# Fitting a minibinder to a helical face of a DUF4298 protein

A surface that mixes aromatic rings, aliphatic side chains and charges of both signs poses a chemical problem: a binder must cover the nonpolar groups while leaving the charged ones with partners or water. The DUF4298 domain-containing protein of Ornithobacterium rhinotracheale presents such a surface.

Target sequence: MKEISLKEAEKRMEACEEDLKVLQDFNQAMDRIAKNIALLDEYYGNQYLKDVQNPANKDVYSAVLSEDGIWNLLAEIHWEKIDILKKIVKDLR

Starting minibinder, 77 residues: NNSSSVKNLSREEKERLFEISAAIIRNESEPLVRQRLRRLGALGGEPAARGRRQAREIRARAEQAAEDVRELLFGPD

Co-folded model of the target and the binder:
């Protein structure tokens, strides 16, 4: 290990202090994120088909009524969570 | 010996982390597969064929992700 200045060590500590705040914010948000996903998944599984087939919605422009909008979002979130899992595994190995 | 070591998982710990991670990846990917097969399968024809194709792609991607975890834990470096 090459020696660094005290000033460089301080910069490294400050960067990690900022990173800790990011991790704490994410950790606190995880329950909200999971609840939002579950609510959208519940709508998609139980009501989406009825709404897309409802004549009252024939001329309604909404991303939730699109053919693949909700599906794509839920799938994108799923793969993002798996990518996060892989990064955590890499960091902990 | 009381020397501090960071990131020194034993082989047994790596095996358990892999098993849990792979199970999570596979189990959490299956609801996407089932929902797509159920939804598009009910429409028949081309939508049902698309649903089966997408289900295979999701499962293949989940297996690749599990393999990625194995390589991260047991591969070189």
């Amino acid at each position: 290990m090459k020696e660094i200045s005290l000033k460089e060590a301080e910069k490294r500590m400050e960067a990690c202090e900022e990173d800790l705040k990011v991790l704490q914010d994410f950790n606190q948000a995880m329950d909200r994120i999971a609840k939002n996903i579950a609510l959208l998944d519940e709508y998609y599984g139980n009501q989406y088909l009825k709404d897309v087939q409802n004549p009252a919605n024939k001329d309604v422009y909404s991303a939730v009524l699109s053919e693949d909008g909700i599906w794509n979002l839920l799938a994108e979130i799923h793969w993002e969570k798996i990518d996060i899992l892989k990064k955590i595994v890499k960091d902990l190995r | 010996n009381n020397s501090s070591s960071v990131k020194n998982l034993s082989r047994e710990e790596k095996e358990r982390l892999f098993e849990i991670s792979a199970a999570i990846i596979r189990n959490e990917s299956e609801p996407l597969v089932r929902q797509r097969l159920r939804r598009l399968g009910a429409l028949g024809g081309e939508p049902a064929a698309r649903g089966r194709r997408q289900a295979r792609e999701i499962r293949a991607r989940a297996e690749q992700a599990a393999e990625d975890v194995r390589e991260l834990l047991f591969g070189p470096d």

All structures here are computed rather than measured, as is every verdict on whether a mutation strengthens, weakens or maintains binding. Each variant is made from, and compared with, the template, meaning the best design so far. Mutations always refer to the binder.

## Contacts along the two binder helices

What does R61F+L72K do in helix 2?

Prediction: The pair is computed to be unfavorable. In the template, binder Arg61 lies against target Trp79, and binder Leu72 against target Lys86 and Lys90. The variant yields no reliable pose. A lysine placed among lysines may be repelled, but neither mutation is tested alone.

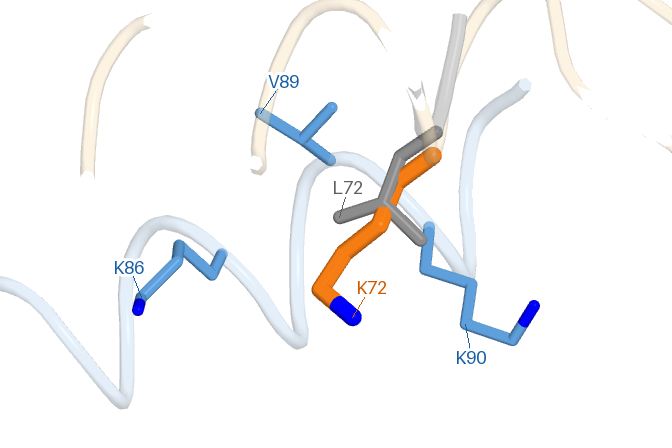
L72K near target Lys86, Val89 and Lys90, with the old side chain gray, the new one orange and target residues blue. The close-ups each come from a single predicted structure, whose polar contacts are dashed; the text follows the consensus of the predictions, so the two can differ.

How does R36L+R61H, with a mutation in each helix, fare?

Prediction: It is predicted to be strongly deleterious. Binder Arg36 normally forms a salt bridge with target Asp68 and rests on target Trp71, while binder Arg61 covers target Trp79. Leucine cannot keep that bridge, a plausible cost, although the variant cannot be placed confidently and the histidine may contribute.

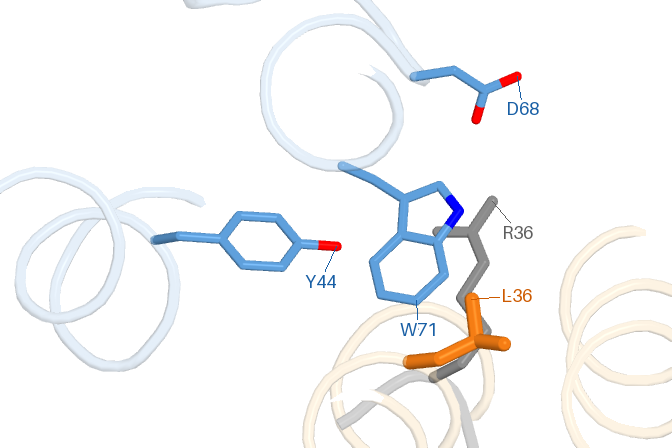
R36L beside target Tyr44, Asp68 and Trp71.

What follows from S21Q+D77G, in helix 1 and the terminal loop?

Prediction: The computed effect is unfavorable. Binder Ser21 only grazes target Leu85 and Val89, and binder Asp77 scarcely reaches target Arg93. No dependable model of the complex emerges, and these marginal contacts do not explain the loss.

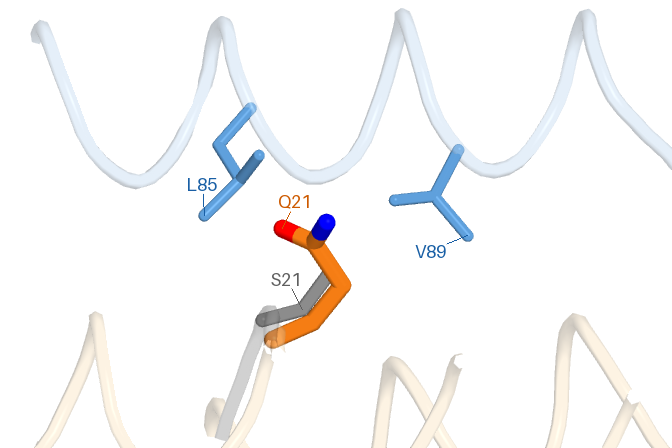
S21Q near target Leu85 and Val89.

What is the effect of E28T in helix 1?

Prediction: This mutation is predicted to be beneficial and enters the template. Binder Glu28 brushes target His78, whereas threonine lightly touches both His78 and Ile82. The contacts remain slight, so the gain may come from removing a charge beside a nonpolar patch.

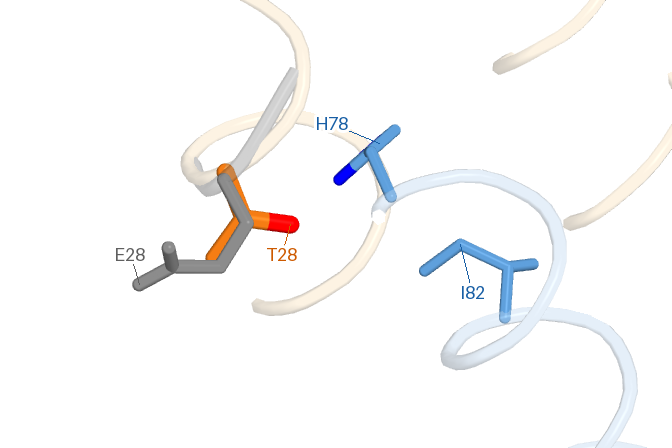
E28T beside target His78 and Ile82.

How does L72I in helix 2 compare?

Prediction: It is computed to be neutral, so the template keeps Leu72. That leucine packs against target Lys86 and Lys90 and makes a backbone hydrogen bond to target Arg93. Isoleucine adds contact with target Val89 but lacks the hydrogen bond, perhaps an even trade.

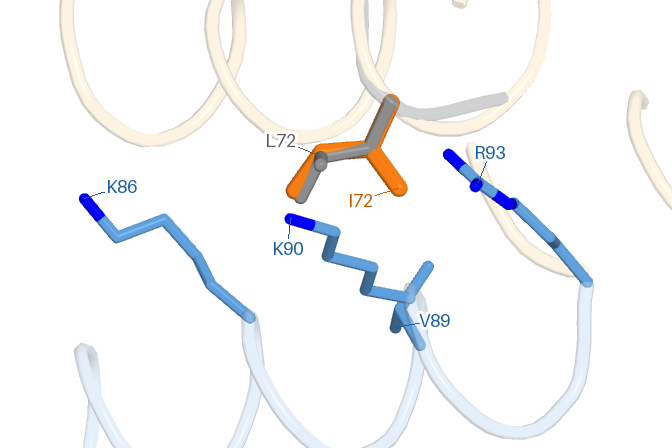
L72I among target Lys86, Val89, Lys90 and Arg93.

## The charged patches and the rings between them

What happens with R50K+D68T, both in helix 2?

Prediction: The combination is predicted to be deleterious. Binder Arg50 forms salt bridges with target Glu67 and Asp68, but lysine reaches only the latter. Replacing the binder's own Asp68 with threonine preserves packing against target Lys86 while removing their salt bridge. Binder Arg39 also leaves target Tyr48. Poorer charge pairing is a likely cause, though the blame cannot be divided.

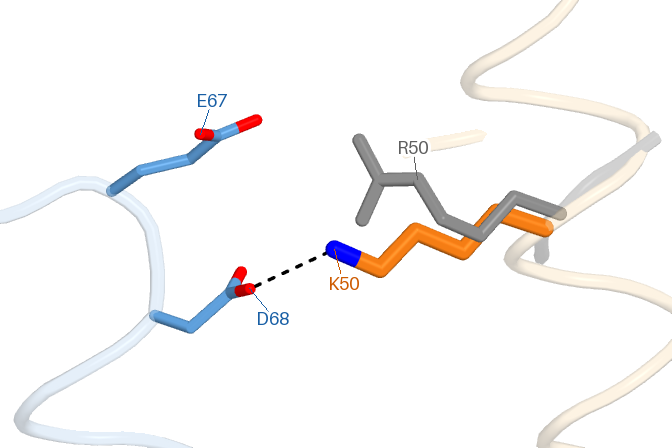
R50K facing target Glu67 and Asp68.

What does L32H+L72A do across the two helices?

Prediction: An unfavorable change is computed. Binder Leu32 spans target Trp71, Ala75 and His78, of which the more polar histidine retains only His78. Binder Ala72 keeps its contacts with target Lys90 and Arg93 but loses Lys86. Thinner nonpolar packing at either position could account for the result.

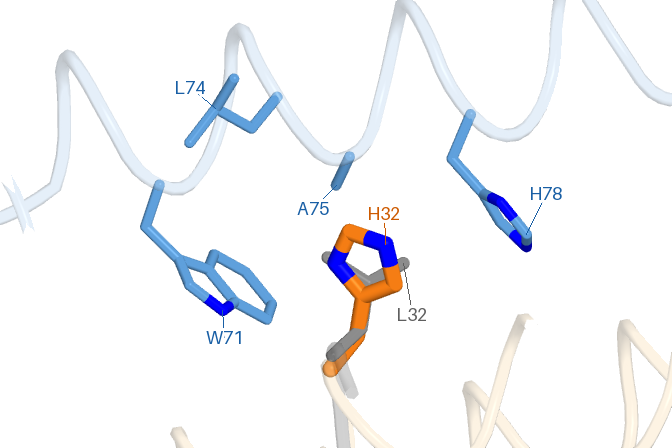
L32H against target Trp71, Leu74, Ala75 and His78.

Where does R39T+L72I stand against the template?

Prediction: It is predicted to be neutral and is not carried forward. In helix 1, binder Arg39 touches target Tyr48, while threonine also meets Tyr44 and Leu49. Binder Ile72 adds target Val89. Elsewhere, binder Arg36 and Leu40 engage target Glu67, and binder Ala42 reaches target Leu49. Broader contact alone does not ensure better predicted binding.

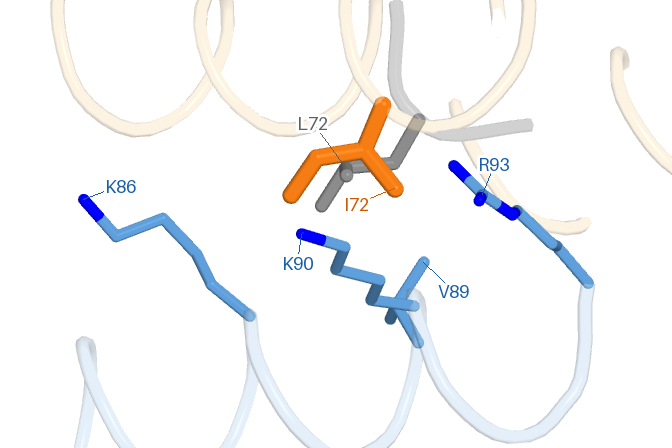
L72I with target Lys86, Val89, Lys90 and Arg93.

What comes of R61I in helix 2?

Prediction: Isoleucine here is computed to be unfavorable. Both old and new side chains contact target Trp79, so no lost partner explains the result. Arginine's long, flat-ended cation may suit the indole ring better than a short, branched hydrocarbon does.

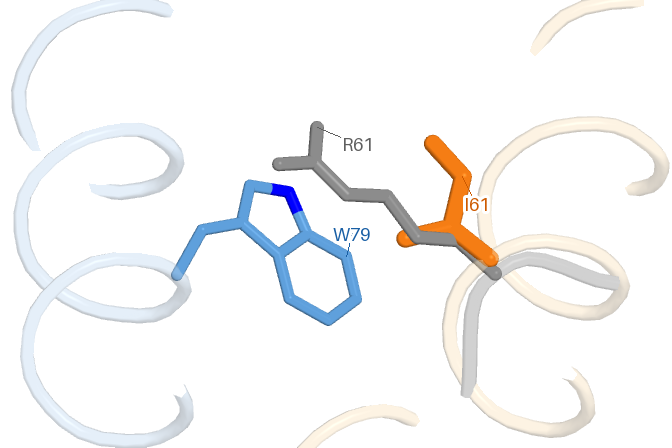
R61I beside target Trp79.

How does helix 2 respond to R50K+L72I?

Prediction: The predicted effect is neutral, and the template stands. Binder Lys50 keeps the salt bridge to target Asp68 but gives up Glu67. Binder Ile72 gains target Val89 and loses the backbone hydrogen bond to target Arg93. These changes may roughly cancel.

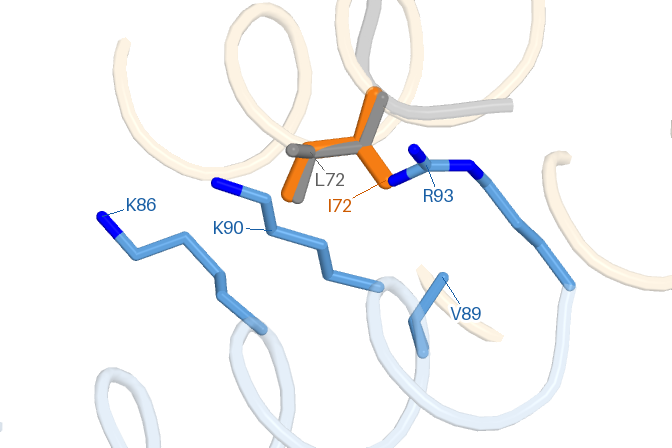
L72I near target Lys86, Val89, Lys90 and Arg93.

## The tyrosine patch and the tryptophan pair

What does R39V+I58V do, with a valine in each helix?

Prediction: The pair is predicted to be beneficial, and both mutations join the template. Where binder Arg39 meets only target Tyr48, valine covers Tyr44, Tyr48 and Leu49, a patch that plausibly suits a compact nonpolar group. Binder Val58 retains isoleucine's partners, target Trp71 and Trp79. Hydrogen bonds involving backbone appear between binder Leu32 and target Trp71 and between binder Arg36 and target Glu67, and binder Ala42 meets target Leu49. This variant alone cannot apportion the credit.

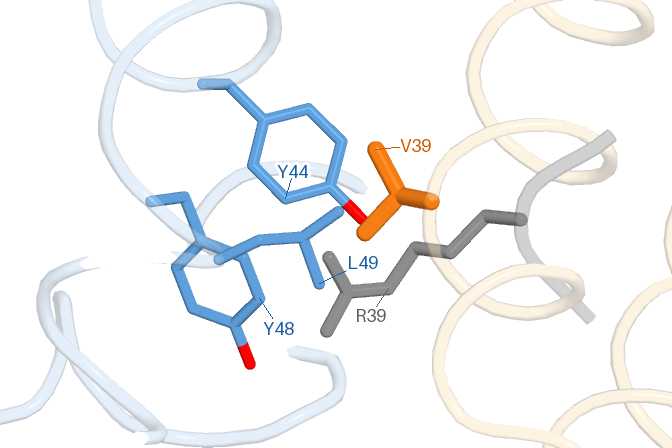
R39V against target Tyr44, Tyr48 and Leu49.

What about a leucine in each helix, I25L+V58L?

Prediction: This is computed to be strongly unfavorable. In the template, binder Ile25 sits on target Ile82 and Leu85, and binder Val58 on the two tryptophans. Leucine keeps the hydrophobicity but moves the branch point, which may spoil either fit. Without a trustworthy pose, that remains an inference.

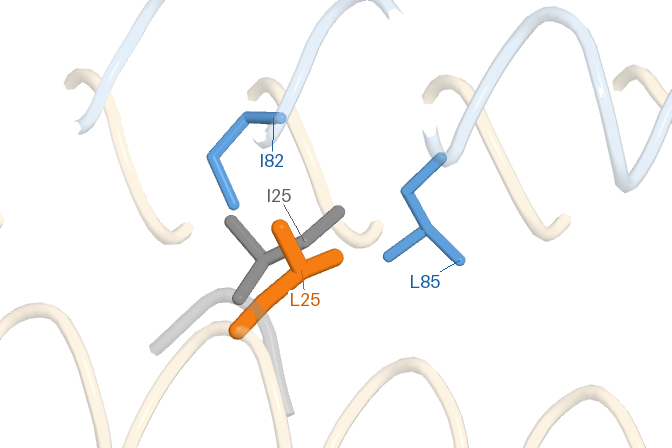
I25L beside target Ile82 and Leu85.

How does V6D+V58M, in the opening loop and helix 2, perform?

Prediction: It is predicted to be neutral and is not retained. Binder Val6 skims target Asp91 and Arg93, while aspartate makes no lasting contact. Binder Met58 keeps both tryptophans and adds target Ala75, but binder Leu32 loses its packing against target Trp71 and Ala75. Binder Asn8 also loses a backbone hydrogen bond with target Arg93. Flexible methionine may partly replace the lost packing.

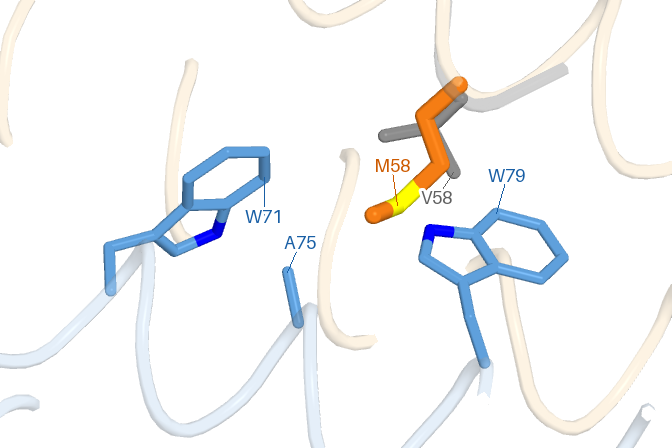
V58M among target Trp71, Ala75 and Trp79.

What does V58I, restoring the starting residue, do?

Prediction: The reversal is predicted to be strongly deleterious. Isoleucine still touches target Trp71 and Trp79, but binder Arg50 loses its salt bridge to target Asp68. This isolates a preference for valine over isoleucine in this template. Since the methionine variant is tolerated, rigid, branched bulk seems a likelier problem than size alone.

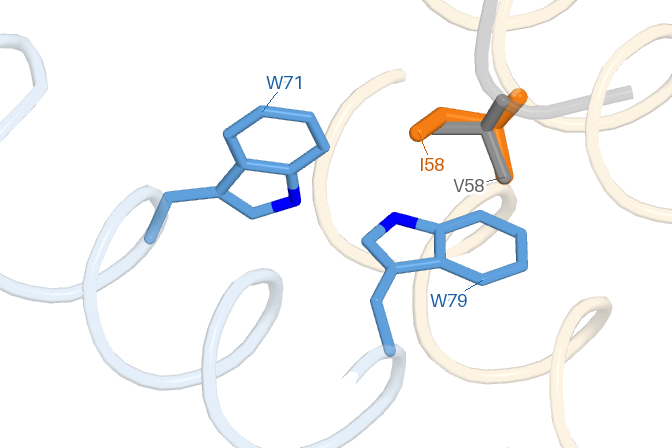
V58I beside target Trp71 and Trp79.

## The target's C-terminus and acidic loop

What is the result of K7Y in the opening loop?

Prediction: The mutation is computed to be neutral and is left out. Binder Lys7 hardly reaches target Arg93, whereas tyrosine lies against target Asp91 and Leu92. Packing between a loop and a chain end may be too mobile to add much.

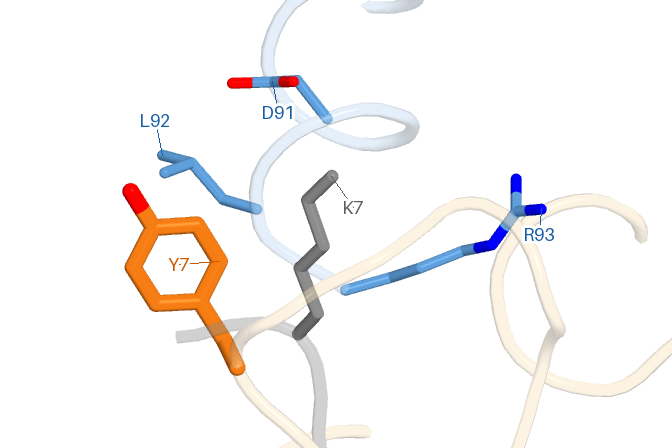
K7Y near target Asp91, Leu92 and Arg93.

How does R50K+L72I fare on the current template?

Prediction: Here it is computed to be favorable, and both mutations are kept. Binder Lys50 now preserves arginine's salt bridges to target Glu67 and Asp68. Binder Ile72 adds target Val89, although backbone hydrogen bonds from binder positions 8 and 72 to target Arg93 are lost. The same pair is predicted to be neutral without Val39 and Val58, so those binder valines may seat the helices in a way that lets lysine reach both acids.

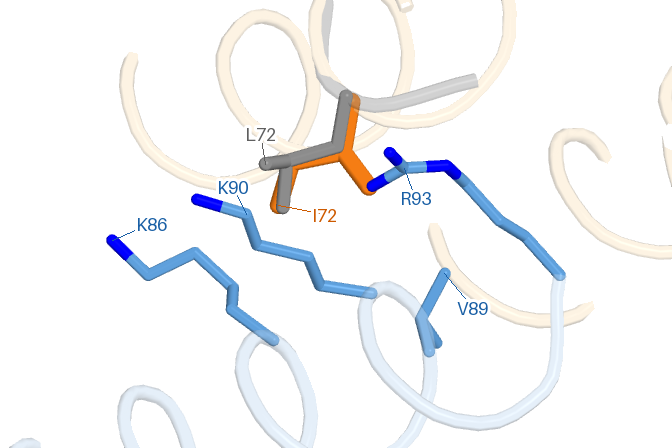
L72I alongside target Lys86, Val89, Lys90 and Arg93.

What does R38Q+L40F do in helix 1?

Prediction: It is predicted to be deleterious. Binder Arg38 rests on target Gly45 and hydrogen-bonds to its backbone, while the shorter glutamine finds no stable partner. Binder Phe40 contacts target Glu67 as leucine does. Binder Lys50 gains packing there, but binder Ala42 loses target Leu49. The lost contacts may explain the decline, with neither mutation isolated.

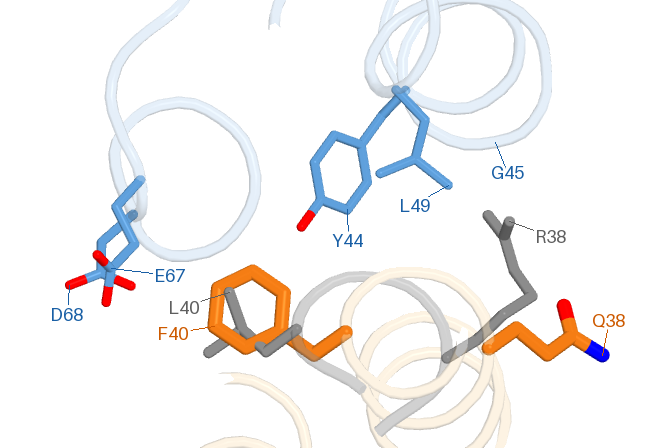
R38Q+L40F with target Tyr44, Gly45, Leu49, Glu67 and Asp68.

## The whole interface

The best design carries E28T+R39V+R50K+I58V+L72I. It is predicted to be far more favorable than the start, with a confidently modelled interface.

Final sequence: NNSSSVKNLSREEKERLFEISAAIIRNTSEPLVRQRLRVLGALGGEPAAKGRRQAREVRARAEQAAEDVREILFGPD

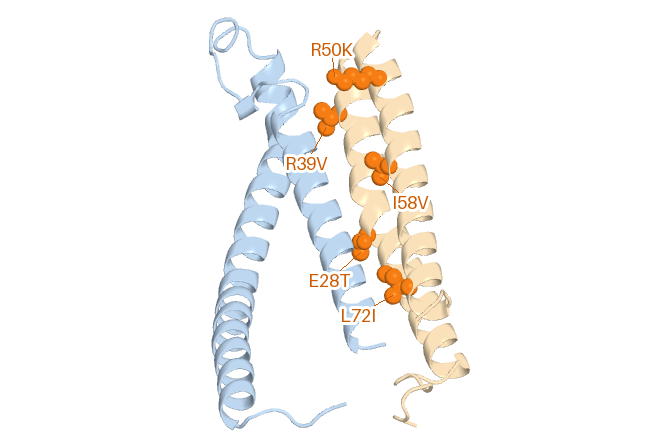
The final complex, with the target pale blue, the binder pale orange and side chains that differ from the start as orange spheres.

The predictions favor a closely fitted nonpolar center: binder Ile25 on target Ile82 and Leu85, binder Leu32 between target Trp71 and His78, binder Val39 on the tyrosine patch, and binder Val58 against the tryptophans. Nearby, they prefer threonine to glutamate at binder position 28, and arginine to isoleucine at 61.

Around that center, they favor complementary polar groups: binder Arg36 and Lys50 at the target's acidic loop, binder Arg38 at the backbone of target Gly45, and binder Asp68 opposite target Lys86. Binder position 72 suits leucine or isoleucine against the target's lysine stems.

The clearest things to avoid are isoleucine at binder position 61 and, with Val39 present, at 58. Paired mutations also caution against removing salt bridges, making position 32 polar, swapping Ile25 for leucine, or making position 72 small or positive. These preferences depend on context, since the same mutations can be predicted neutral on one template and beneficial on another.